# Editing a minibinder against a gammaproteobacterial methylase

The surface covered by this minibinder, on a methylase from Gammaproteobacteria, brought together a loop and helix near the target's N terminus, a helix bearing aromatic side chains, and an asparagine-rich turn between strands. The structures and binding changes described here all came from a computational model, and none was measured.

Target sequence: MSFPAPAPFSQASENNKFPILDVLKRHLINRSSLLEVGGGTGQHAAFFARHFPDLIWQSSDIASNVKSLNLRLANTKLKNLPLATSLDVNEETWNYGVYDAIFSANCLHIISEDSVINLLRGASKHINNGGVLLVYGPFKYRGKFTTESNAGFDRWLKARDPESGIRDFEWVNELAEEVGFSLIEDNAMPANNQLLAWAKIKREAS

Starting binder, 81 residues: RRRRRLLEISDSESDDEKEGKRKLNRAIEKFADDDDASFDADLKEAMAYVDDLKARLGAGSPAVRALVSAFFSFFFSAFGF

This is the structural model for those sequences.
């Protein structure tokens, strides 16, 4: 006989949920659907889905984390929070619909630069015109880290995986613009993080 | 290979040093559990806390020096990075 494993917990996700919620409140008004890329422990999905009851919050993660993520999501009993499904951003076709918003926290510095490109390209295909892409995490600007702690964290990431690292904002923003996004906010957040918001701009027939 | 090497927290330490050690210990627990995503996020919060202390107390303050030493000790022993 065995008991179910407890859901994993991140104190950082607990500590940043209210500051993130403040930003989400102004971007998710009147939206019906959101895809979360990299749901992690599910703490964000469980917390934010409760605050946006008319918004379907579809969480996703790589296949190896989906069961762990669903340990938390299965217990919420929220009608607008379906169980998470797998998403590999590097697949040519994402097995998902089109959403009013996409949210990703703490993923861009973990995945490779090629995967960041693929995430932005995929997000563009899966966001409605006028939809919003929201990305939370650390960034560097014009090649410079915003704090000594972010510089140290970058070194740690690269020692573990040379393809990981804090991304340059200008590089990410250029990629986003190439696929039809336009930056609308760069919010300073606790723990030397940012919450970036881009709008999906229709480029047809001006 | 990942060992649970929590920092000892004593009553003689300042509240600032104790809080920093608690934050680092939370990350160390995730490291020991092979939970890299939670470890990364919790470690980053612990590092940001030391930055805040440096700004408030100065890099040479006893609490900041003790915490920097604790981070060095953890990084050196972990070698997982």
């Amino acid at each position: 006989m065995s008991f179910p494993a407890p859901a994993p917990f991140s104190q950082a996700s607990e500590n940043n949920k209210f500051p993130i919620l403040d930003v989400l409140k102004r971007h998710l008004i009147n939206r019906s659907s959101l895809l979360e890329v990299g749901g992690g422990t599910g703490q964000h999905a469980a917390f934010f889905a409760r605050h946006f009851p008319d918004l379907i919050w579809q969480s996703s993660d790589i296949a190896s984390n989906v069961k762990s993520l669903n340990l938390r999501l299965a217990n919420t009993k929220l009608k607008n929070l379906p169980l998470a499904t797998s998403l590999d951003v590097n697949e040519e076709t994402w097995n998902y619909g089109v959403y009013d918003a996409i949210f990703s926290a703490n993923c861009l510095h973990i995945i490779s630069e090629d995967s960041v490109i693929n995430l932005l390209r995929g997000a563009s295909k899966h966001i409605n015109n006028g939809g919003v892409l929201l990305v939370y995490g650390p960034f560097k600007y014009r090649g410079k880290f915003t704090t000594e702690s972010n510089a140290g964290f970058d070194r740690w990431l690269k020692a573990r995986d040379p393809e990981s690292g804090i991304r340059d904002f200008e590089w990410v923003n250029e990629l986003a613009e190439e696929v039809g996004f336009s930056l609308i906010e760069d919010n300073a957040m606790p723990a030397n993080n940012q919450l970036l918001a881009w709008a999906k701009i229709k480029r047809e027939a001006s | 290979r990942r060992r649970r090497r929590l920092l000892e927290i004593s009553d003689s330490e300042s509240d600032d040093e104790k809080e920093g050690k608690r934050k680092l210990n939370r990350a160390i627990e995730k490291f020991a559990d092979d939970d890299d995503a939670s470890f990364d996020a919790d470690l980053k919060e612990a590092m940001a806390y030391v930055d805040d202390l440096k700004a408030r107390l100065g890099a040479g303050s006893p609490a900041v020096r003790a915490l920097v030493s604790a981070f060095f000790s953890f990084f050196f022993s972990a070698f997982g990075f």

The binder's second helix made most of the initial contacts, reaching from target Gln11 and Ala12 across Phe153 and Trp156 to Glu148 and Ser149. Each candidate was made from the best design so far, the incumbent, and compared with it.

## 1. p.Arg26Met + p.Leu43Trp

In the prediction, p.Arg26Met + p.Leu43Trp left the binder holding the target about as tightly as before. Methionine in the first helix rested on target Gln11, as arginine had. Tryptophan in the second kept leucine's contact with target Trp156 and also reached Phe153, while binder Ala78 met Trp156. The extra packing brought no clear benefit, and the starting design stayed.

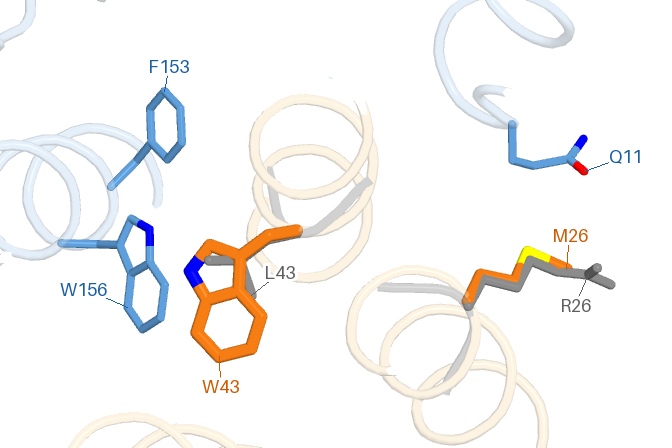
Edits p.Leu43Trp and p.Arg26Met near target Gln11, Phe153 and Trp156, with old side chains gray, new ones orange and target residues blue. These views use one predicted model apiece and draw its polar contacts as dashes; only those that persist from model to model count as bonds in the text.

## 2. p.Asp42Pro + p.Phe81Trp

Predicted binding strength for p.Asp42Pro + p.Phe81Trp was far lower than for the incumbent. Binder Asp42 had hydrogen-bonded to the backbone of target Gln11 and Ala12, whereas terminal Phe81 had no lasting contact. The candidate could not be placed reliably and was dropped. Proline cannot make those side-chain bonds and tends to distort helices, so it was the likelier cause.

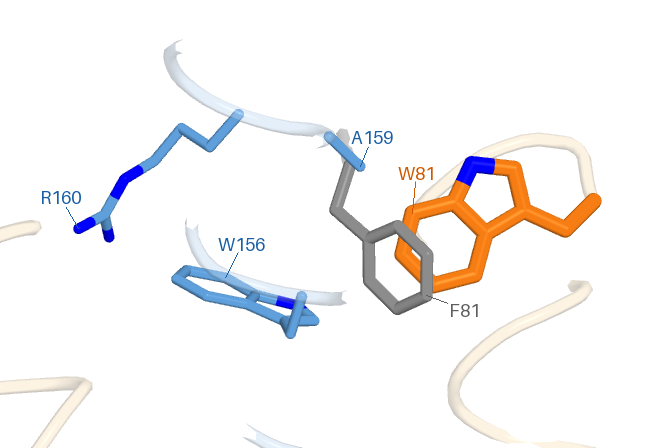
Edit p.Phe81Trp overlaid on the earlier pose, near target Trp156, Ala159 and Arg160.

## 3. p.Ser38Thr + p.Glu45Arg

Next to the incumbent, p.Ser38Thr + p.Glu45Arg was predicted to bind worse. In the second helix, Ser38 had touched target Ser10, and Glu45 had lain against Ala12 and hydrogen-bonded to Asn15. The candidate's placement was uncertain. Branching at 38 or a longer, oppositely charged side chain at 45 might have disturbed this patch, and neither was kept.

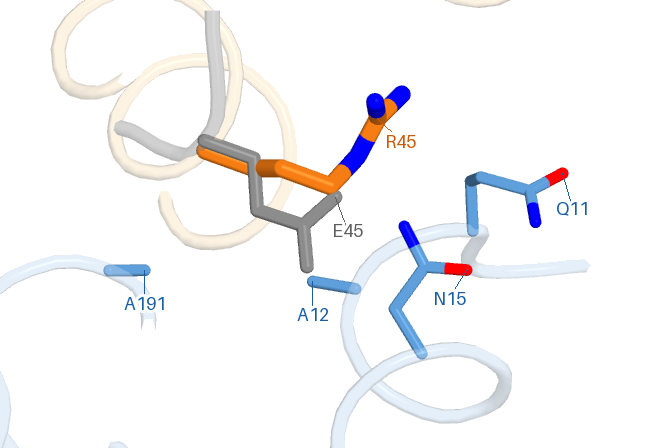
Edit p.Glu45Arg with target Gln11, Ala12, Asn15 and Ala191.

## 4. p.Lys44Asp + p.Ala59Ser

For p.Lys44Asp + p.Ala59Ser, the predicted outcome was a large loss of affinity. Binder Lys44 had stretched along target Pro138 and Phe153 to hydrogen-bond with Asn150, Asn193 and the backbone of Ala191 and Asn192. Loop residue Ala59 had no regular partner. No dependable complex emerged, plausibly because aspartate is short and cannot donate those bonds. The incumbent stood.

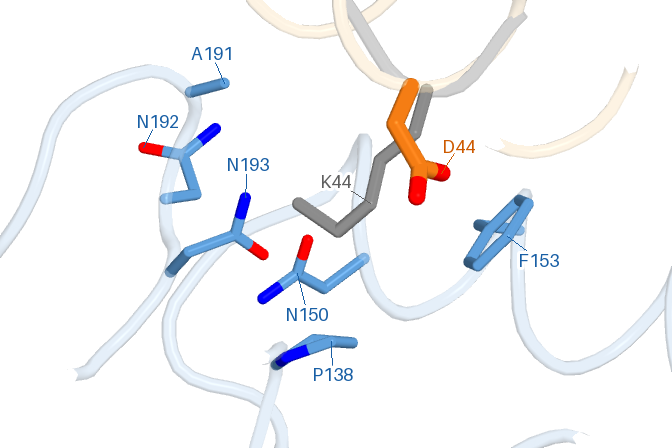
Edit p.Lys44Asp overlaid on the earlier pose, among target Pro138, Asn150, Phe153 and Ala191 to Asn193.

## 5. p.Asp51Tyr + p.Phe75Met

The pair p.Asp51Tyr + p.Phe75Met pushed computed binding sharply downward and was discarded. Binder Asp51 had hydrogen-bonded to the side chain and backbone of target Ser149, despite the like charge of nearby Glu148. Phe75, in the third helix, had leaned on target Trp156. Losing either interaction could have outweighed any relief of repulsion, but there was no trustworthy structure to check.

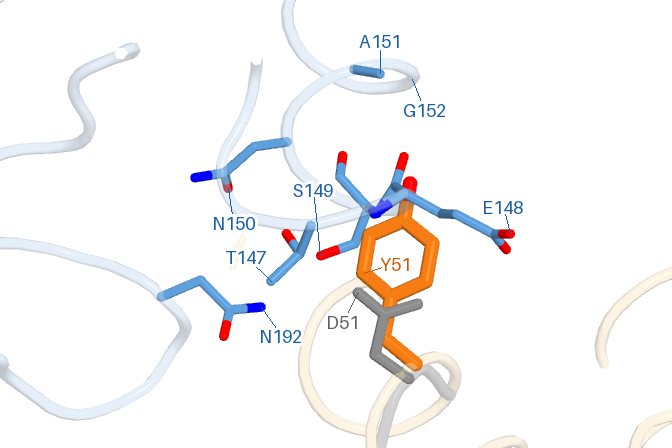
Edit p.Asp51Tyr overlaid on the earlier pose, beside target Glu148, Ser149 and Asn150.

## 6. p.Phe39Val + p.Met47Trp

With p.Phe39Val + p.Met47Trp, the binder was expected to hold on about as tightly as the incumbent. Both edits lay in the second helix. Valine only grazed target Trp156, where phenylalanine had packed, while tryptophan extended methionine's coverage of Gly152 and Phe153 to Ser149 and Trp156. Binder Phe31 and Asp40 also engaged Trp156, and Asp51 bonded to target Asn192. Gains and losses may have cancelled, and the incumbent remained.

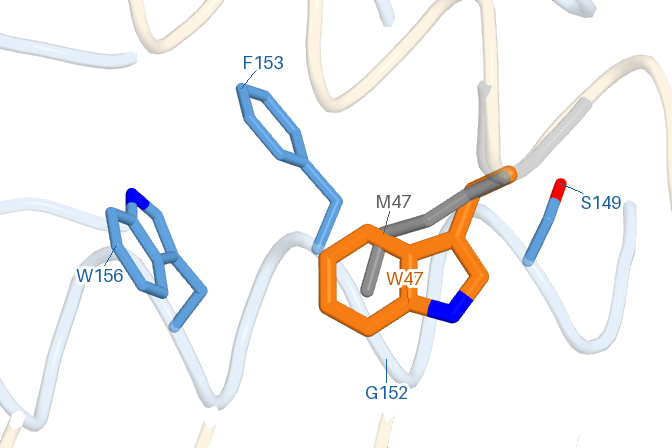
Edit p.Met47Trp with target Ser149, Gly152, Phe153 and Trp156.

## 7. p.Arg4Phe + p.Ala32Asn

Modelled binding strength for p.Arg4Phe + p.Ala32Asn fell far below the incumbent's. Neither binder Arg4, in a loop, nor Ala32, in the first helix, had touched the target consistently. The candidate found no convincing placement and was set aside, a result the contacts did not explain.

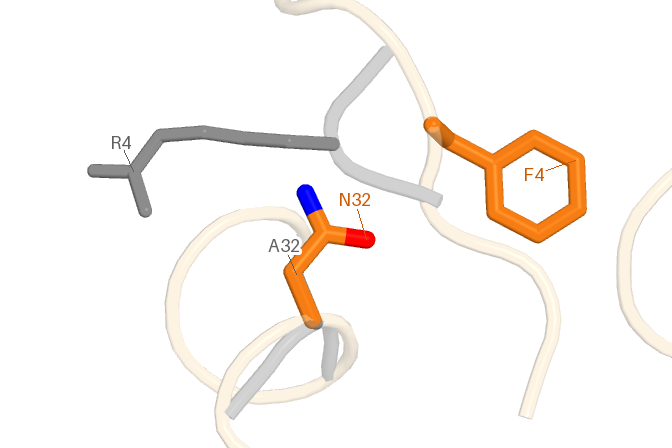
Edits p.Arg4Phe and p.Ala32Asn overlaid on the earlier pose, with no target residue close enough to draw.

## 8. p.Arg26His + p.Glu45Leu

Compared with the incumbent, p.Arg26His + p.Glu45Leu bound far worse in the model and was rejected. Histidine might not have reached target Gln11 as arginine did, and leucine could not reproduce the hydrogen bond from binder Glu45 to target Asn15. With the new pose unresolved, both explanations remained conjecture.

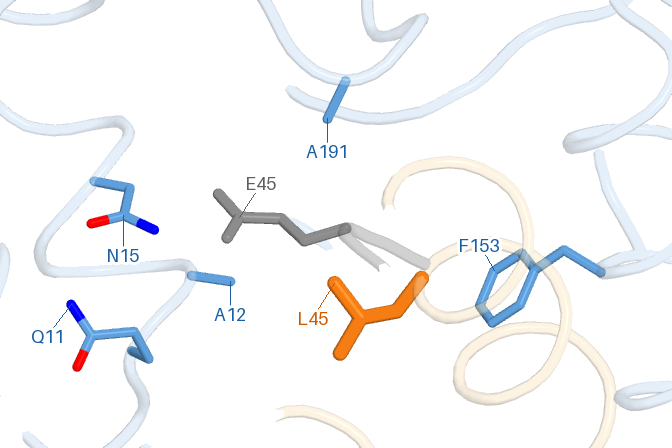
Edit p.Glu45Leu overlaid on the earlier pose, near target Ala12, Asn15 and Ala191.

## 9. p.Ala41Glu + p.Asp42Glu

The prediction for p.Ala41Glu + p.Asp42Glu was a gain of affinity. In the second helix, Ala41 had only brushed the target, but glutamate reached far enough to hydrogen-bond with Ser10 and lie against Asn106. Binder Glu42 preserved aspartate's bonds to the backbone of target Gln11 and Ala12. Binder Asp40 gained a hydrogen bond to Trp156, while Ser38 left Ser10. The added reach at 41 was a plausible, though unisolated, cause. This candidate became the incumbent.

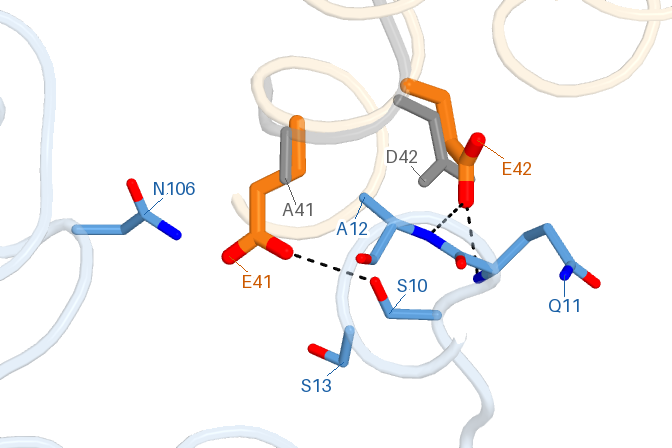
Edits p.Ala41Glu and p.Asp42Glu with target Ser10, Gln11, Ala12 and Asn106.

## 10. p.Lys30Trp + p.Asp40Val

Together, p.Lys30Trp + p.Asp40Val drove predicted binding steeply downward. Binder Lys30 had hydrogen-bonded to the backbone of target Phe9. Asp40 had touched target Phe153, bonded to Trp156 and formed a salt bridge with Arg160. Valine offers neither polar interaction, and tryptophan lacks lysine's flexible amine, so either edit might have unsettled the complex. Its pose was doubtful, and the incumbent stayed.

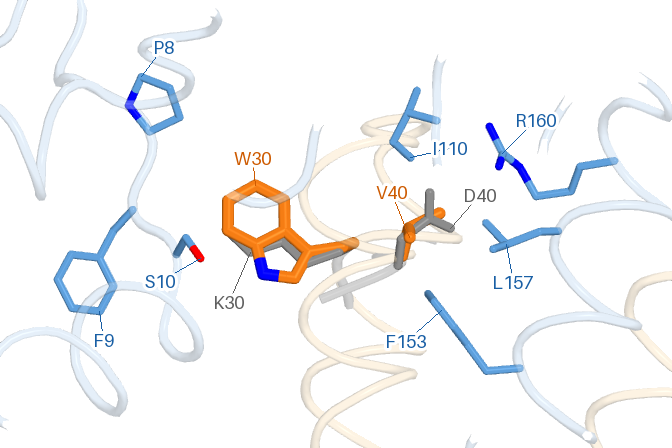
Edits p.Asp40Val and p.Lys30Trp with target Phe9, Phe153 and Arg160.

## 11. p.Glu45Trp + p.Ala78Val

According to the model, p.Glu45Trp + p.Ala78Val left the binder gripping more tightly. Tryptophan gave up glutamate's hydrogen bond to target Asn15 but spread over Ala12, Asn15, Asn16, Pro190 and Ala191. In the third helix, Val78 reached target Trp156, which alanine had not. Binder Phe74 joined it, Phe75 met Ala159 and Lys44 packed against Asn193, although Asp40 lost its bond to Trp156.

A broad ring may have bridged this surface better than arginine or leucine at 45, but each came with a different second edit. Both new residues were carried forward.

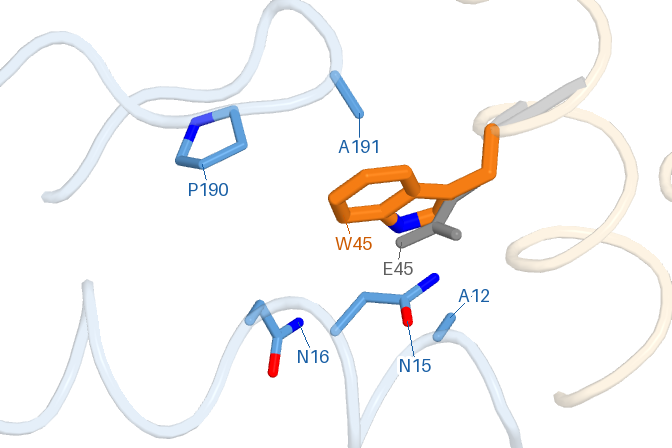
Edit p.Glu45Trp with target Ala12, Asn15, Asn16, Pro190 and Ala191.

## 12. p.Ala32Asn + p.Gly60Ser

Computed binding strength for p.Ala32Asn + p.Gly60Ser was higher than for the incumbent, which it replaced. Neither the first-helix position nor the loop position contacted the target steadily, before or after, so the contacts offered no explanation. The same asparagine had appeared in candidate 7, suggesting that the loss there depended on p.Arg4Phe or on the older background.

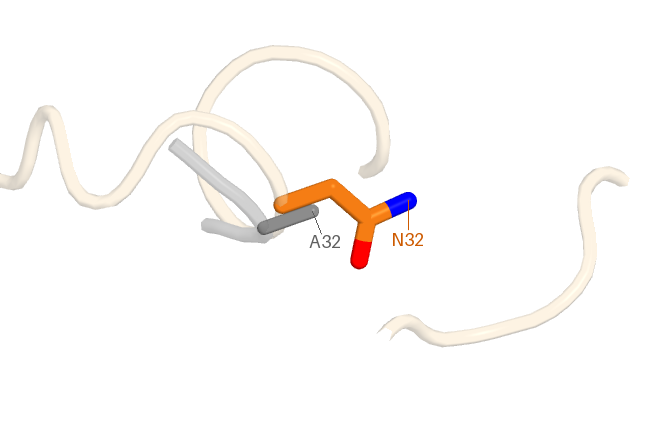
Edit p.Ala32Asn, with no target residue near enough to show.

## 13. p.Ala37Asp + p.Phe71His

Beside the incumbent, p.Ala37Asp + p.Phe71His was predicted to bind far worse and was not retained. Ala37 in the second helix and Phe71 in the third had both lacked persistent target contacts, and the candidate could not be positioned with confidence. Both edits added polarity, but the contacts did not account for the loss.

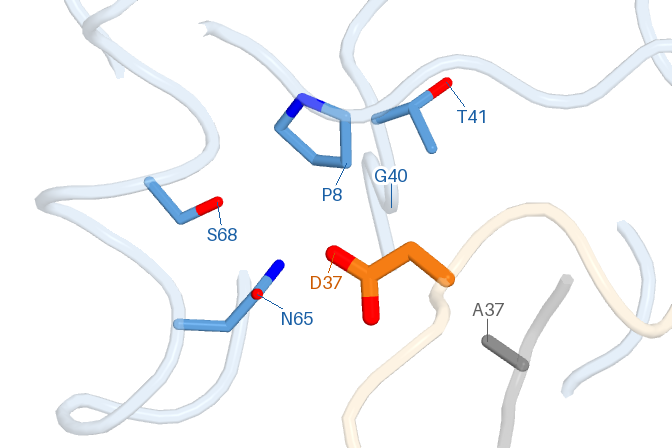
Edit p.Ala37Asp overlaid on the earlier pose, near target Pro8, Gly40 and Thr41.

## 14. p.Phe31Tyr + p.Phe71His

For p.Phe31Tyr + p.Phe71His, the computed outcome was a gain of affinity, and both edits entered the incumbent. Neither position 31, in the first helix, nor 71 had a stable target partner before or after, leaving the gain unexplained. Because candidate 13 shared both this parent and His71, its loss now pointed toward Asp37, perhaps too large or too charged so near the target.

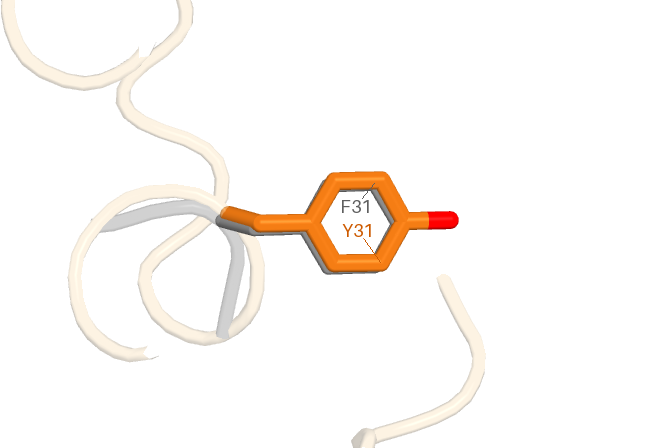
Edit p.Phe31Tyr, with no target residue within drawing range.

## 15. p.Glu42Asp + p.Val78Leu

The edits p.Glu42Asp + p.Val78Leu sent predicted binding far downward. Aspartate retained the backbone bonds to target Gln11 and Ala12 but no longer packed against Gln11. Leucine still met target Trp156, yet binder Phe74 lost that residue and Phe75 lost Ala159. Binder Glu41 switched its hydrogen bond from target Asn106 to His109, while Ser38 gained one to the Phe9 backbone and Asp40 one to Trp156. The shorter acid may have shifted the second helix, or leucine may have crowded its neighbours. Neither was kept.

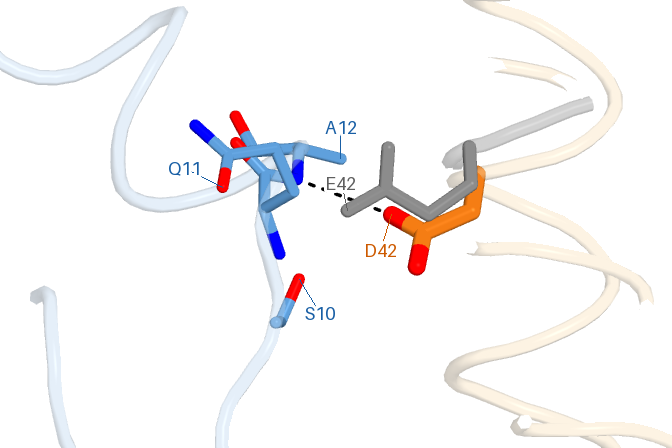
Edit p.Glu42Asp with target Ser10, Gln11 and Ala12.

## The final design

Candidate 14 was the best overall and was predicted to bind far better than the start. It carried p.Phe31Tyr + p.Ala32Asn + p.Ala41Glu + p.Asp42Glu + p.Glu45Trp + p.Gly60Ser + p.Phe71His + p.Ala78Val.

Final sequence: RRRRRLLEISDSESDDEKEGKRKLNRAIEKYNDDDDASFDEELKWAMAYVDDLKARLGASSPAVRALVSAHFSFFFSVFGF

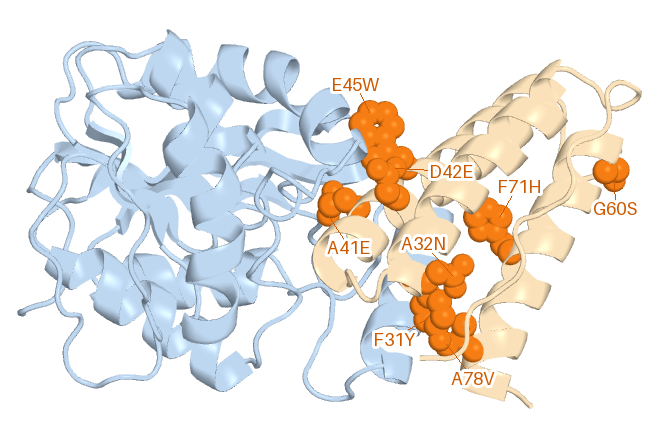
The whole final complex, with the target pale blue, the binder pale orange and side chains differing from the start as orange spheres.

## What this target wanted from a binder

The predictions favored a second helix with polar anchors: Asp40 paired with target Arg160, Glu41 reaching Asn106, Glu42 bonding to the backbone of Gln11 and Ala12, Lys44 donating to Asn150 and the Ala191 backbone, and Asp51 holding Ser149. At the edges, binder Lys30 bonded to the target's Phe9 backbone and Lys54 paired with Glu148.

They also favored a broad aromatic at binder position 45 and a hydrophobic cluster around target Trp156, supplied by Phe39, Leu43, Phe74, Phe75, Val78 and Phe79. Extra bulk at 43 or 47 brought no evident gain in the pairs tried.

Edits to avoid included proline at 42, removal of the polar anchors at 40, 44 or 51, aspartate at 37, and shortening 42 while enlarging 78. Every candidate carried paired edits, and some outcomes had no explanation at the interface, so these preferences for individual positions remained inferences.